The target is the RRM domain of Multiple RNA-binding domain-containing protein 1 from Kluyveromyces lactis: VSIFIKNLNFSTTSQQLTEKFKPFNGFVVAQVKTKPDPKQPGKTLSMGFGFAEFKTKEQANAVISAMEGTILDGHKLQLKLSHR

The starting design is an antibody Fv, its heavy chain marked H: and its light chain L:, each numbered sequentially: VH: QVQLPESGPRLVKPSETLSLTCSVSGESIGSNGYIWTWIRQHPGKGLEWIGNILANGNTDYSPSLKTRLTISIDTSKNQFYLRLNSATAADTAVYYCARLDLELVSPSYVHLIIDVWGQGTTVTVSS VL: DIVMTQSPLSLPVTPGEPASISCRSSQSHVHSDGKIYVDWYLQKPGQSPQLLIYLTSNRASGVPDRFSGSGSGTYFTLKISRVEAEDVGVYYCMQDSPNTITFGQGTKVEIK

The two are predicted to dock like this:
Amino acid sequence: VSIFIKNLNFSTTSQQLTEKFKPFNGFVVAQVKTKPDPKQPGKTLSMGFGFAEFKTKEQANAVISAMEGTILDGHKLQLKLSHR
Amino acid sequence: QVQLPESGPRLVKPSETLSLTCSVSGESIGSNGYIWTWIRQHPGKGLEWIGNILANGNTDYSPSLKTRLTISIDTSKNQFYLRLNSATAADTAVYYCARLDLELVSPSYVHLIIDVWGQGTTVTVSS
Amino acid sequence: DIVMTQSPLSLPVTPGEPASISCRSSQSHVHSDGKIYVDWYLQKPGQSPQLLIYLTSNRASGVPDRFSGSGSGTYFTLKISRVEAEDVGVYYCMQDSPNTITFGQGTKVEIK
């Protein structure tokens, strides 16, 4: 079950997301979504959002309740379940 | 309440650059929860997507326009911009700026939803 | 390029009767899950477009129950179970694919 993570600072890394979400029960993986930087070949740009996967919907909802609106790198996190 | 008024010259001569500004109010454009977009509506032909921009300047352009197109953003002014070079009569349209919200469908797919539209501004390309 | 084709392009209606608009994609697979997702927008006379349906079948907030969306593969439908006078305007289907957004050409719904 995926949690959509919005409003990330463009500097926030997948490692930082992992460290924030790994302590929760059922954690599987977290990633920031990126695209190639057209102005700097070989570099990537964060898209300002990402996801975290958990084993059950109940575990994901507990994470949303605990983490919604918390600050990471100066940005207020916005969390919701994936649409599926 | 978020509003996205468009502004700029309403008449553009052929071969000149069409330039528009979207002034966002009611929220910060520097927030990374949304993507910002330009869409136009041709007389009798309907809606056409022009391009998107994120707060860090990352863009996606319509393939049909990308050789003439620049979209830019200034978060300190809470504005984003459209420049379309070498205008022709085919560029005559109502131009909308709009806000894209995002829905995660799967780890590999984020769906884009146009949830707030500007009021639109008519640009005519004519001698 | 993906082409979204709407039918009909003009739809005269009588209030109280059902209406149906179709949207067909030129491609059967767009995303990694093998699916196409379609959104529907309504532009009432003199207004900007507004969202009705997203991800094929989900009603946007405030959209009446008489609007429903469905479809799979390349064929998608917007249905109005009982048309009201306020439902007139131009309806557009839309798909997003990696790096591009494509609209149908529009269906004008008007009272007979």

Every structure and every effect on binding described here was computed by a structure prediction model judging the interface; nothing was measured.

Trial 1 combines H:N32->T + H:D101->P + H:P107->V, and the set is predicted to weaken binding greatly, so the starting design remains the working design. H:N32, in CDR-H1, hydrogen-bonds through its backbone to the target's N7 and through its side chain to the backbone of L8, while packing against N7 and F10. In CDR-H3, H:D101 forms a salt bridge with the target's K6, and H:P107 packs against F51 and bonds through its backbone to K33. The model places none of the three replacements reliably. One likely factor is charge: proline cannot replace aspartate's attraction to a lysine. The trial cannot divide the loss among the three.

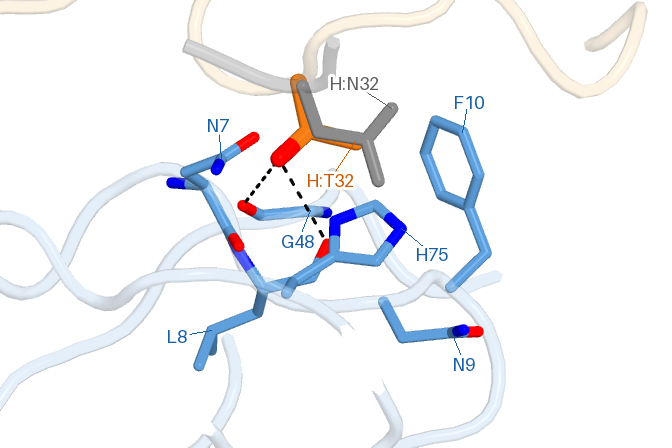
H:N32->T in close-up, with the old side chain in gray, the new one in orange and the target's N7, L8, N9, F10, G48 and H75 in blue. In every panel, a dashed line is a polar contact in that particular model; the text follows the consensus of the predictions, so the two can differ.

Trial 2 makes one mutation, H:L104->F, which is predicted to weaken binding; the working design stays as it was. H:L104 sits in CDR-H3, where it packs against the target's F4 and S82 and shares a backbone-to-backbone hydrogen bond with H83. Phenylalanine stays near all three but makes only slight contact with them, and H:S31 loses its hydrogen bond to N7. The bulkier, rigid ring probably fits this spot poorly. With no other mutation present, the predicted loss belongs to this one.

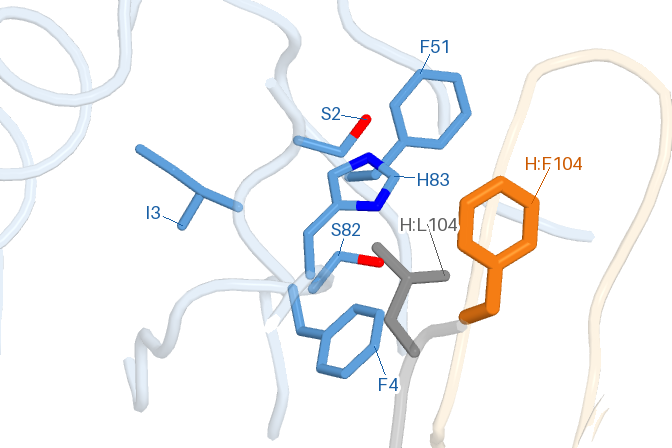
H:L104->F, shown with the target's S2, I3, F4, F51, S82 and H83.

Trial 3 brings together H:N32->K + H:G33->Q + H:D60->E. Binding is predicted to weaken, and the mutations are not kept. In CDR-H1, lysine at 32 gives up both hydrogen bonds and the packing on F10, keeping only a light touch on the target's N7. Glutamine at 33 does no more than that either, where glycine had lightly touched K6, N7 and Q78. In CDR-H2, H:E60 preserves the salt bridge that H:D60 made with K35. The loss therefore more likely comes from CDR-H1, where long polar side chains seem to find no good partners, though the two changes there are not separated.

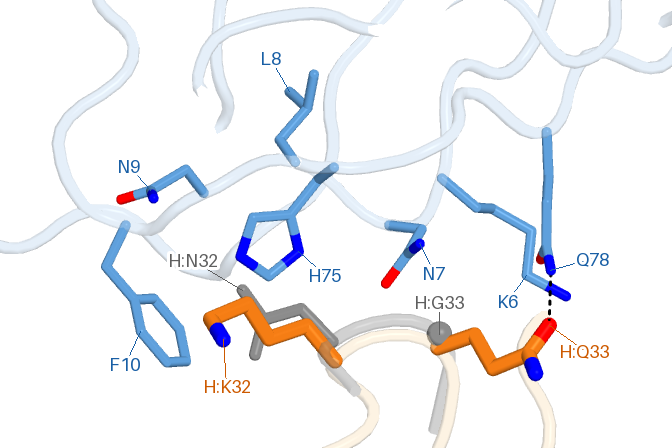
H:N32->K and H:G33->Q beside the target's K6, N7, L8, N9, F10, H75 and Q78.

Trial 4 pairs H:G30->N with H:D60->Y and is predicted to weaken binding greatly. The working design is again unchanged. H:N30, in CDR-H1, lies close to the target's F10 and H75 without firm contact, much as glycine lay near H75. At position 60, tyrosine packs on K35 and hydrogen-bonds to it, replacing aspartate's salt bridge. H:L54 also loses its packing on F10. Giving up a negative charge opposite a lysine may explain part of the drop, but neither mutation was tried alone.

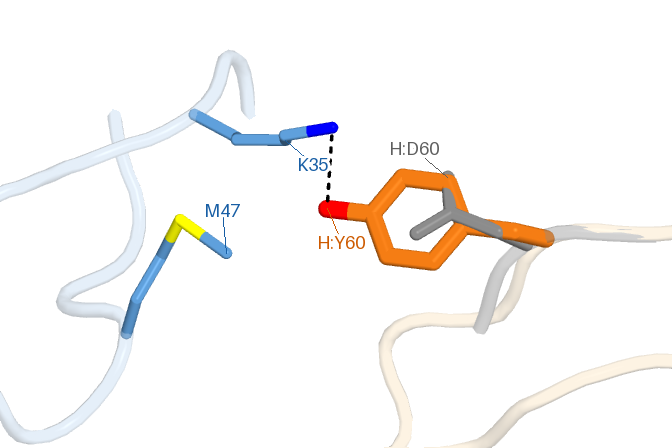
H:D60->Y, with K35 and M47 of the target.

Trial 5 tests H:N58->Y alone. It is predicted to strengthen binding, so H:Y58 enters the working design. The position lies in CDR-H2, where asparagine packs only against the target's L45. Tyrosine keeps that contact and adds K35 and M47, a gain that evidently outweighs the loss of H:L54's packing on F10. A large aromatic side chain probably suits this patch because it can cover more of its greasy surface. Here the predicted improvement can be credited to a single residue.

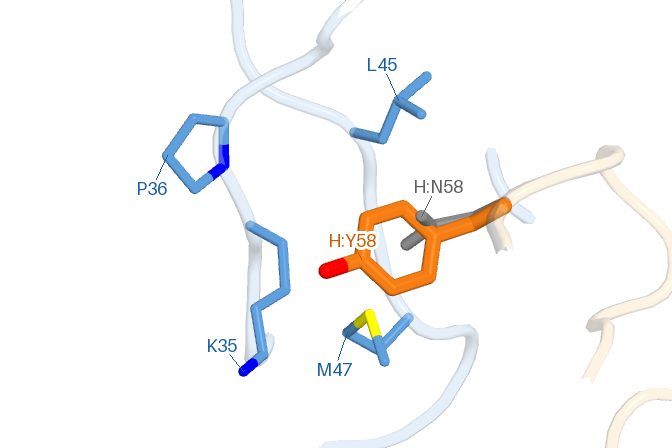
H:N58->Y over the target's K35, P36, L45 and M47.

Trial 6 applies H:L102->I + H:L104->F + L:I101->A to that design, and binding is predicted to weaken greatly. None of the three is carried forward. Isoleucine at 102, in CDR-H3, still packs against the target's F4 and F49, and L:101, in CDR-L3, has no steady target contact before or after. Phenylalanine at 104 shifts its packing to H83 and R84, losing F4, S82 and the backbone bond to H83. H:V105 gains contacts with F4, K33 and F51, but H:Y58 loses M47, H:V110 loses F4 and L:L55 loses H83. The size and shape of phenylalanine again look unsuited to position 104, although this trial does not isolate it.

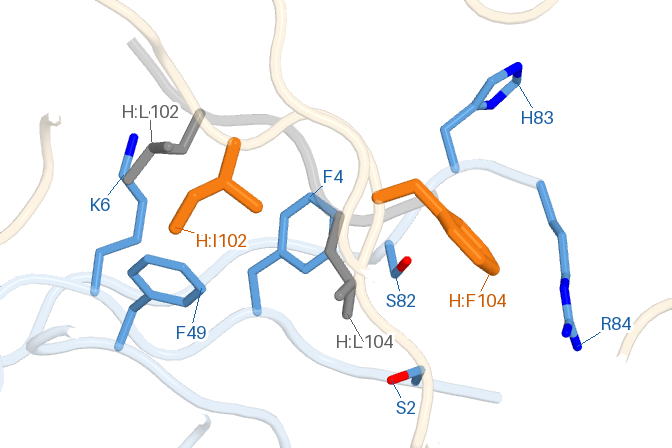
H:L102->I and H:L104->F near the target's S2, F4, K6, F49, S82, H83 and R84.

Trial 7 joins H:N32->L and H:L102->F. The pair is predicted to weaken binding greatly, leaving the working design in place. Leucine at 32 packs against the target's N9, F10 and H75 but forfeits asparagine's hydrogen bonds to N7 and the backbone of L8. Phenylalanine at 102 holds on to F4 and F49 and adds K6, while nearby H:V110 loses its contact with F4. A plausible reason is that leucine, being nonpolar, cannot replace the side-chain hydrogen bond at position 32; how much the second mutation contributes is unknown.

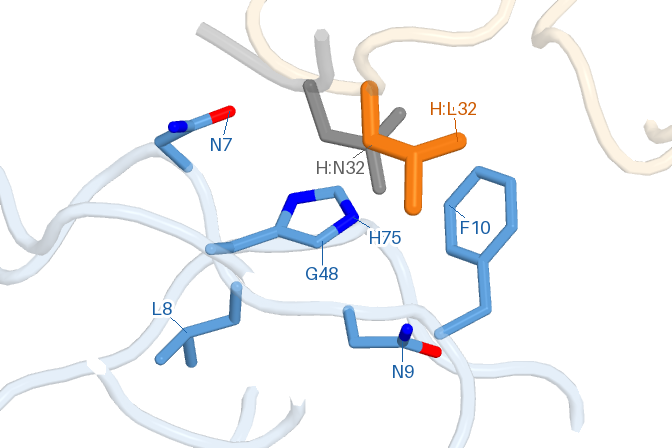
H:N32->L among the target's N7, L8, N9, F10, G48 and H75.

Trial 8 introduces H:G33->V + H:L104->M, a pair predicted to strengthen binding. Both mutations join the working design. Glycine at 33 offers no side chain and only grazes the target; valine packs against N7 and Q78. Methionine at 104 retains leucine's contacts with F4 and S82 and the backbone bond to H83, then adds S2 and F51. Its long, flexible side chain probably reaches further into this greasy area. Since the two changes arrive together, the predicted gain belongs to the pair.

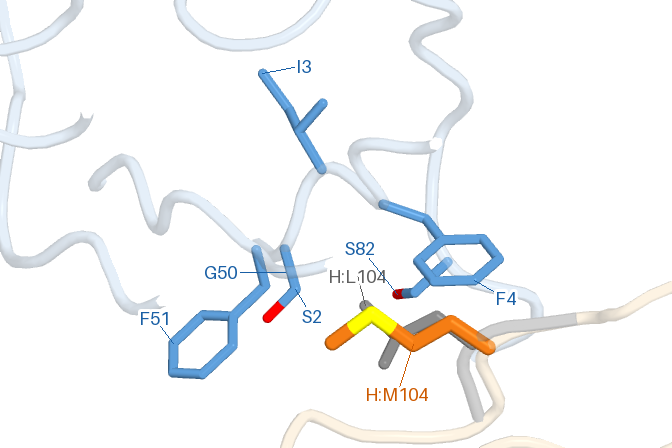
H:L104->M against the target's S2, I3, F4, G50, F51 and S82.

Trial 9 puts valine at two positions, H:N32->V + H:L102->V. Binding is predicted to stay about the same, and the working design is not changed. H:V32 loses the hydrogen bonds to N7 and the backbone of L8, but packs against the target's N7, F10 and H75. H:V102 keeps F4 and F49, adds packing on K6 and gains a backbone hydrogen bond to that same lysine. Elsewhere, H:V33 loses Q78. New nonpolar packing may roughly offset the lost polar contacts, but a benefit at one position could also be hiding a cost at the other.

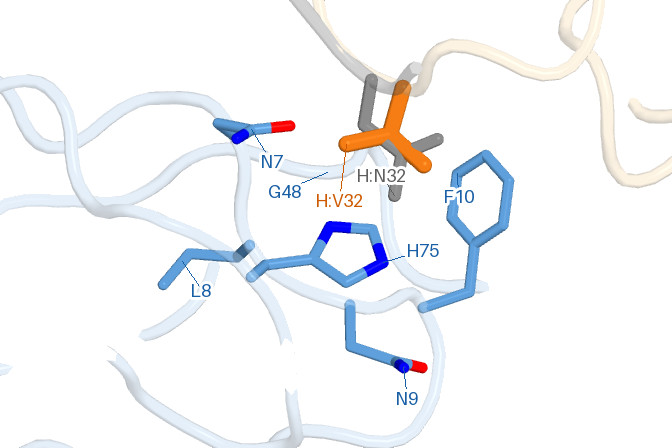
H:N32->V, with N7, L8, N9, F10, G48 and H75 of the target.

Trial 10 carries H:A55->Y + H:N56->V + H:M104->I and is predicted to weaken binding greatly, so all three are dropped. In CDR-H2, tyrosine at 55 packs on the target's F10 just as alanine did. Valine at 56 also keeps F10 but loses asparagine's side-chain hydrogen bond to the backbone of S46. Isoleucine at 104 keeps F4, F51, S82 and the backbone bond to H83 but not S2. H:Y58 loses M47 and H:V110 loses F4, despite a new salt bridge between H:D60 and K35 and a backbone bond from H:V105 to R84. The nonpolar valine's inability to make the S46 bond is one likely cost among several possible ones.

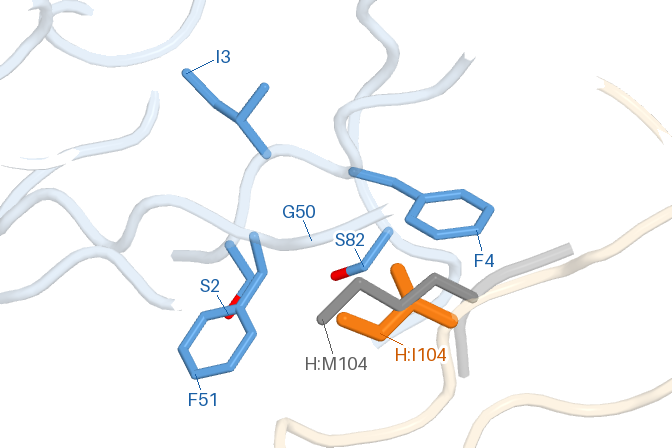
H:M104->I beside the target's S2, I3, F4, G50, F51 and S82.

Trial 11 changes one light-chain residue, L:P98->I, with binding predicted to be about unchanged. Proline stays in the working design. The position is in CDR-L3 but has no steady contact with the target, and isoleucine makes none either. That absence probably explains why the swap matters so little.

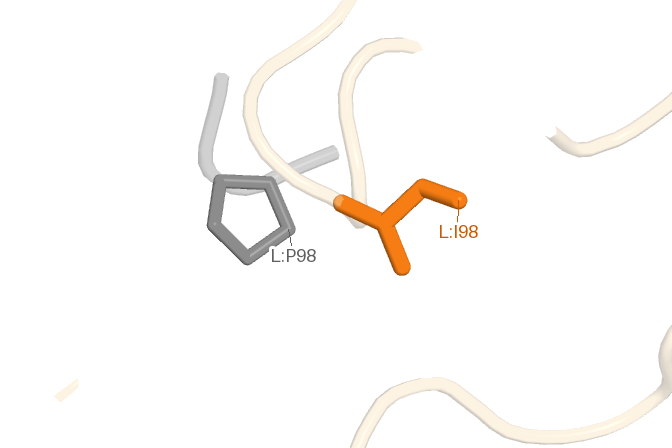
L:P98->I, where no target residue is close enough to be drawn.

Trial 12 groups H:N32->S + H:L54->F + H:L100->I. The set is predicted to strengthen binding, and all three mutations enter the working design. Serine at 32 loses the backbone bond to the target's N7, but its side chain hydrogen-bonds to the backbones of L8 and G48, and it packs on F10 and G48. In CDR-H2, phenylalanine at 54 packs on M47 as leucine did. Position 100, in CDR-H3, has no steady target contact either way. H:L102 gains a backbone hydrogen bond to K6, and L:K35 no longer sits close to the like-charged R84. Serine's small size and polarity may suit the tight spot near G48, but the gain cannot be pinned on it alone.

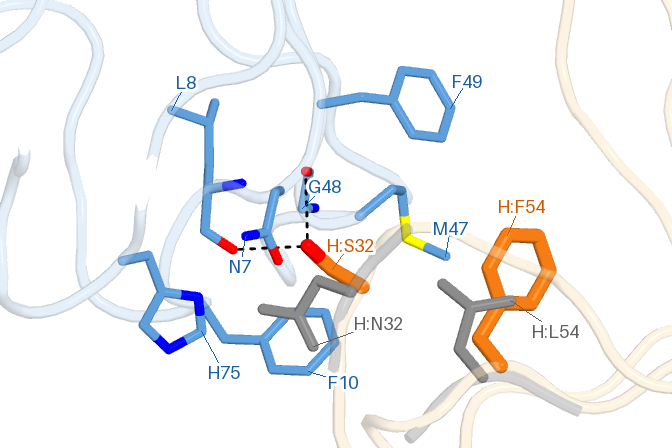
H:N32->S and H:L54->F around the target's N7, L8, F10, M47, G48, F49 and H75.

Trial 13 tries H:D101->L + H:P107->L + L:L55->I, and the combination is predicted to weaken binding. The working design keeps its original residues at these positions. Leucine at 101 lies near the target's K6 but cannot form aspartate's salt bridge. Leucine at 107 retains F51 while losing S2 and the backbone hydrogen bond to K33. In CDR-L2, isoleucine at 55 packs on H83 just as leucine did. Loss of the charge pair with K6 is a reasonable partial explanation, with the change at 107 a second candidate.

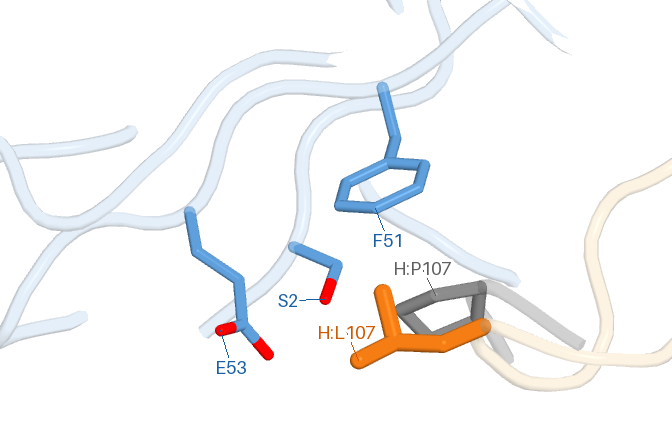
H:P107->L, with the target's S2, F51 and E53.

Trial 14 makes three heavy-chain mutations, H:S32->F + H:A55->L + H:E103->V. They are predicted to weaken binding and are not adopted. Phenylalanine at 32 loses serine's hydrogen bonds and its packing on F10 and G48, contacting the target's Q78 instead. Leucine at 55 still packs on F10. Valine at 103, in CDR-H3, gives up glutamate's salt bridge with K80 for packing on H83. H:L102 loses its backbone bond to K6, while H:V33, H:N56 and L:Y54 each gain a contact. An uncharged valine opposite a lysine is probably part of the problem, as may be the bulky ring at 32.

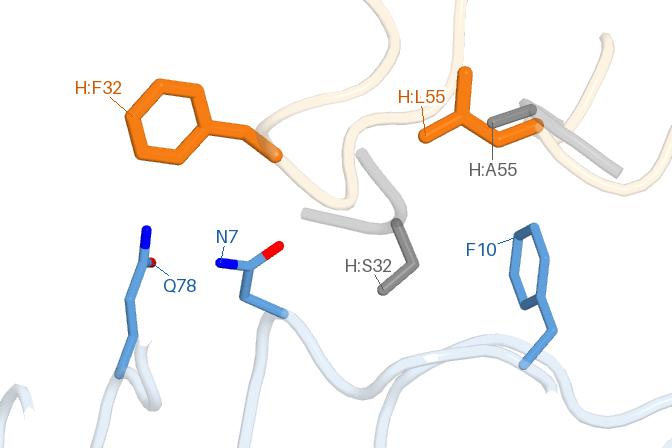
H:S32->F and H:A55->L with the target's N7, F10 and Q78, the old binder laid onto the new pose.

Trial 15 alters CDR-H1 and CDR-H2 through H:G30->A + H:N56->L + H:Y58->W. Binding is predicted to weaken, and the working design stands. Alanine at 30, like glycine, only brushes the target's F10. Leucine at 56 packs on F10 and L45 but loses the side-chain hydrogen bond to the backbone of S46. Tryptophan at 58 gains P36, keeps K35, P38 and L45, and loses M47. H:D60 pairs with K35 and H:E103 gains contacts with H83, yet these additions do not rescue the design. The lost polar contact at 56 may contribute; tryptophan's own effect remains unresolved.

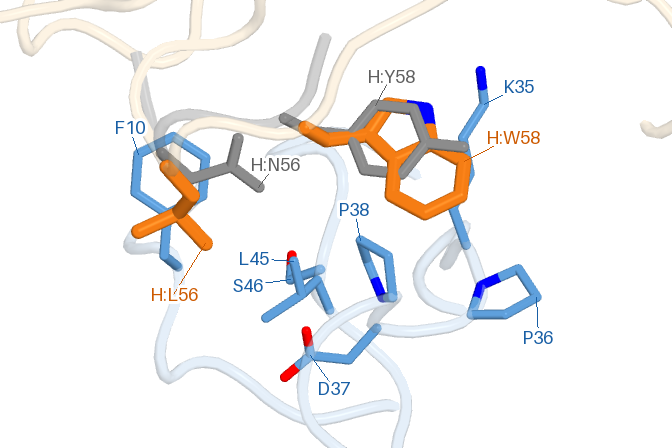
H:N56->L and H:Y58->W near the target's F10, K35, P36, D37, P38, L45 and S46.

Trial 16 tests H:Y58->F + H:L102->H, which is predicted to weaken binding; neither mutation is kept. Phenylalanine at 58 still packs on the target's K35, P38 and L45 but loses M47. Histidine at 102 preserves F4, F49 and the backbone bond to K6, adding packing on K6. As in the previous trial, H:D60 pairs with K35 and H:E103 reaches H83. The contacts do not clearly explain the loss, though a polar histidine may be less at home than leucine between two phenylalanines.

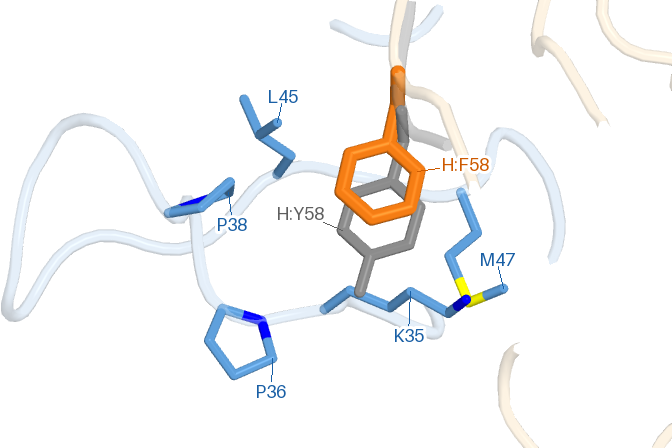
H:Y58->F over the target's K35, P36, P38, L45 and M47.

The best design is therefore the one reached in trial 12. It differs from the start by H:N32->S, H:G33->V, H:L54->F, H:N58->Y, H:L100->I and H:L104->M, and its binding is predicted to be far stronger: VH: QVQLPESGPRLVKPSETLSLTCSVSGESIGSSVYIWTWIRQHPGKGLEWIGNIFANGYTDYSPSLKTRLTISIDTSKNQFYLRLNSATAADTAVYYCARIDLEMVSPSYVHLIIDVWGQGTTVTVSS VL: DIVMTQSPLSLPVTPGEPASISCRSSQSHVHSDGKIYVDWYLQKPGQSPQLLIYLTSNRASGVPDRFSGSGSGTYFTLKISRVEAEDVGVYYCMQDSPNTITFGQGTKVEIK

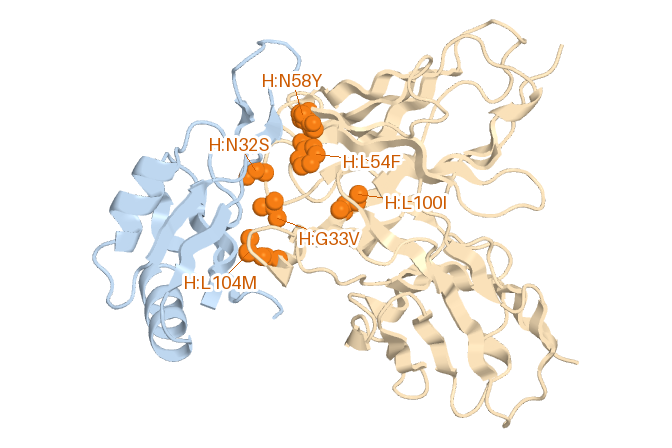
The whole final complex, with the target in pale blue, the binder in pale orange and the side chains that differ from the start as orange spheres.

What this target wants, according to the predictions, is a heavy chain that combines greasy packing with well-placed charges. The clearest lesson is at H:58, where tyrosine alone improves on asparagine by covering K35, L45 and M47. Tryptophan and phenylalanine there appear only in weaker combinations, so tyrosine is the favored choice, not a proven optimum. At H:104, a flexible, nonpolar side chain suits the area around F4, F51 and S82. Methionine is favored, though it arrived with H:V33; phenylalanine is best avoided, having weakened predicted binding on its own.

At H:32, the predictions lean toward a small polar residue such as serine, which can bond to the backbones of L8 and G48. Lysine, leucine and phenylalanine all appear in losing sets, as does the small, polar threonine, while valine appears in a neutral one. Valine at H:33 has support as part of a winning pair.

The target's lysines favor acidic partners: H:D101 for K6 and H:E103 for K80. Every set that removed either charge was predicted to be weaker, always alongside other changes. The salt bridge from H:D60 to K35 is less decisive, since it also appears in losing designs. Keeping H:N56 for its bond to the backbone of S46, H:P107 near F51 and K33, and leucine at H:102 between F4 and F49 is the cautious choice, although none of these was tested alone. The light chain offers less guidance: L:L55 touches H83, and L:P98, away from the target, can change with little predicted effect.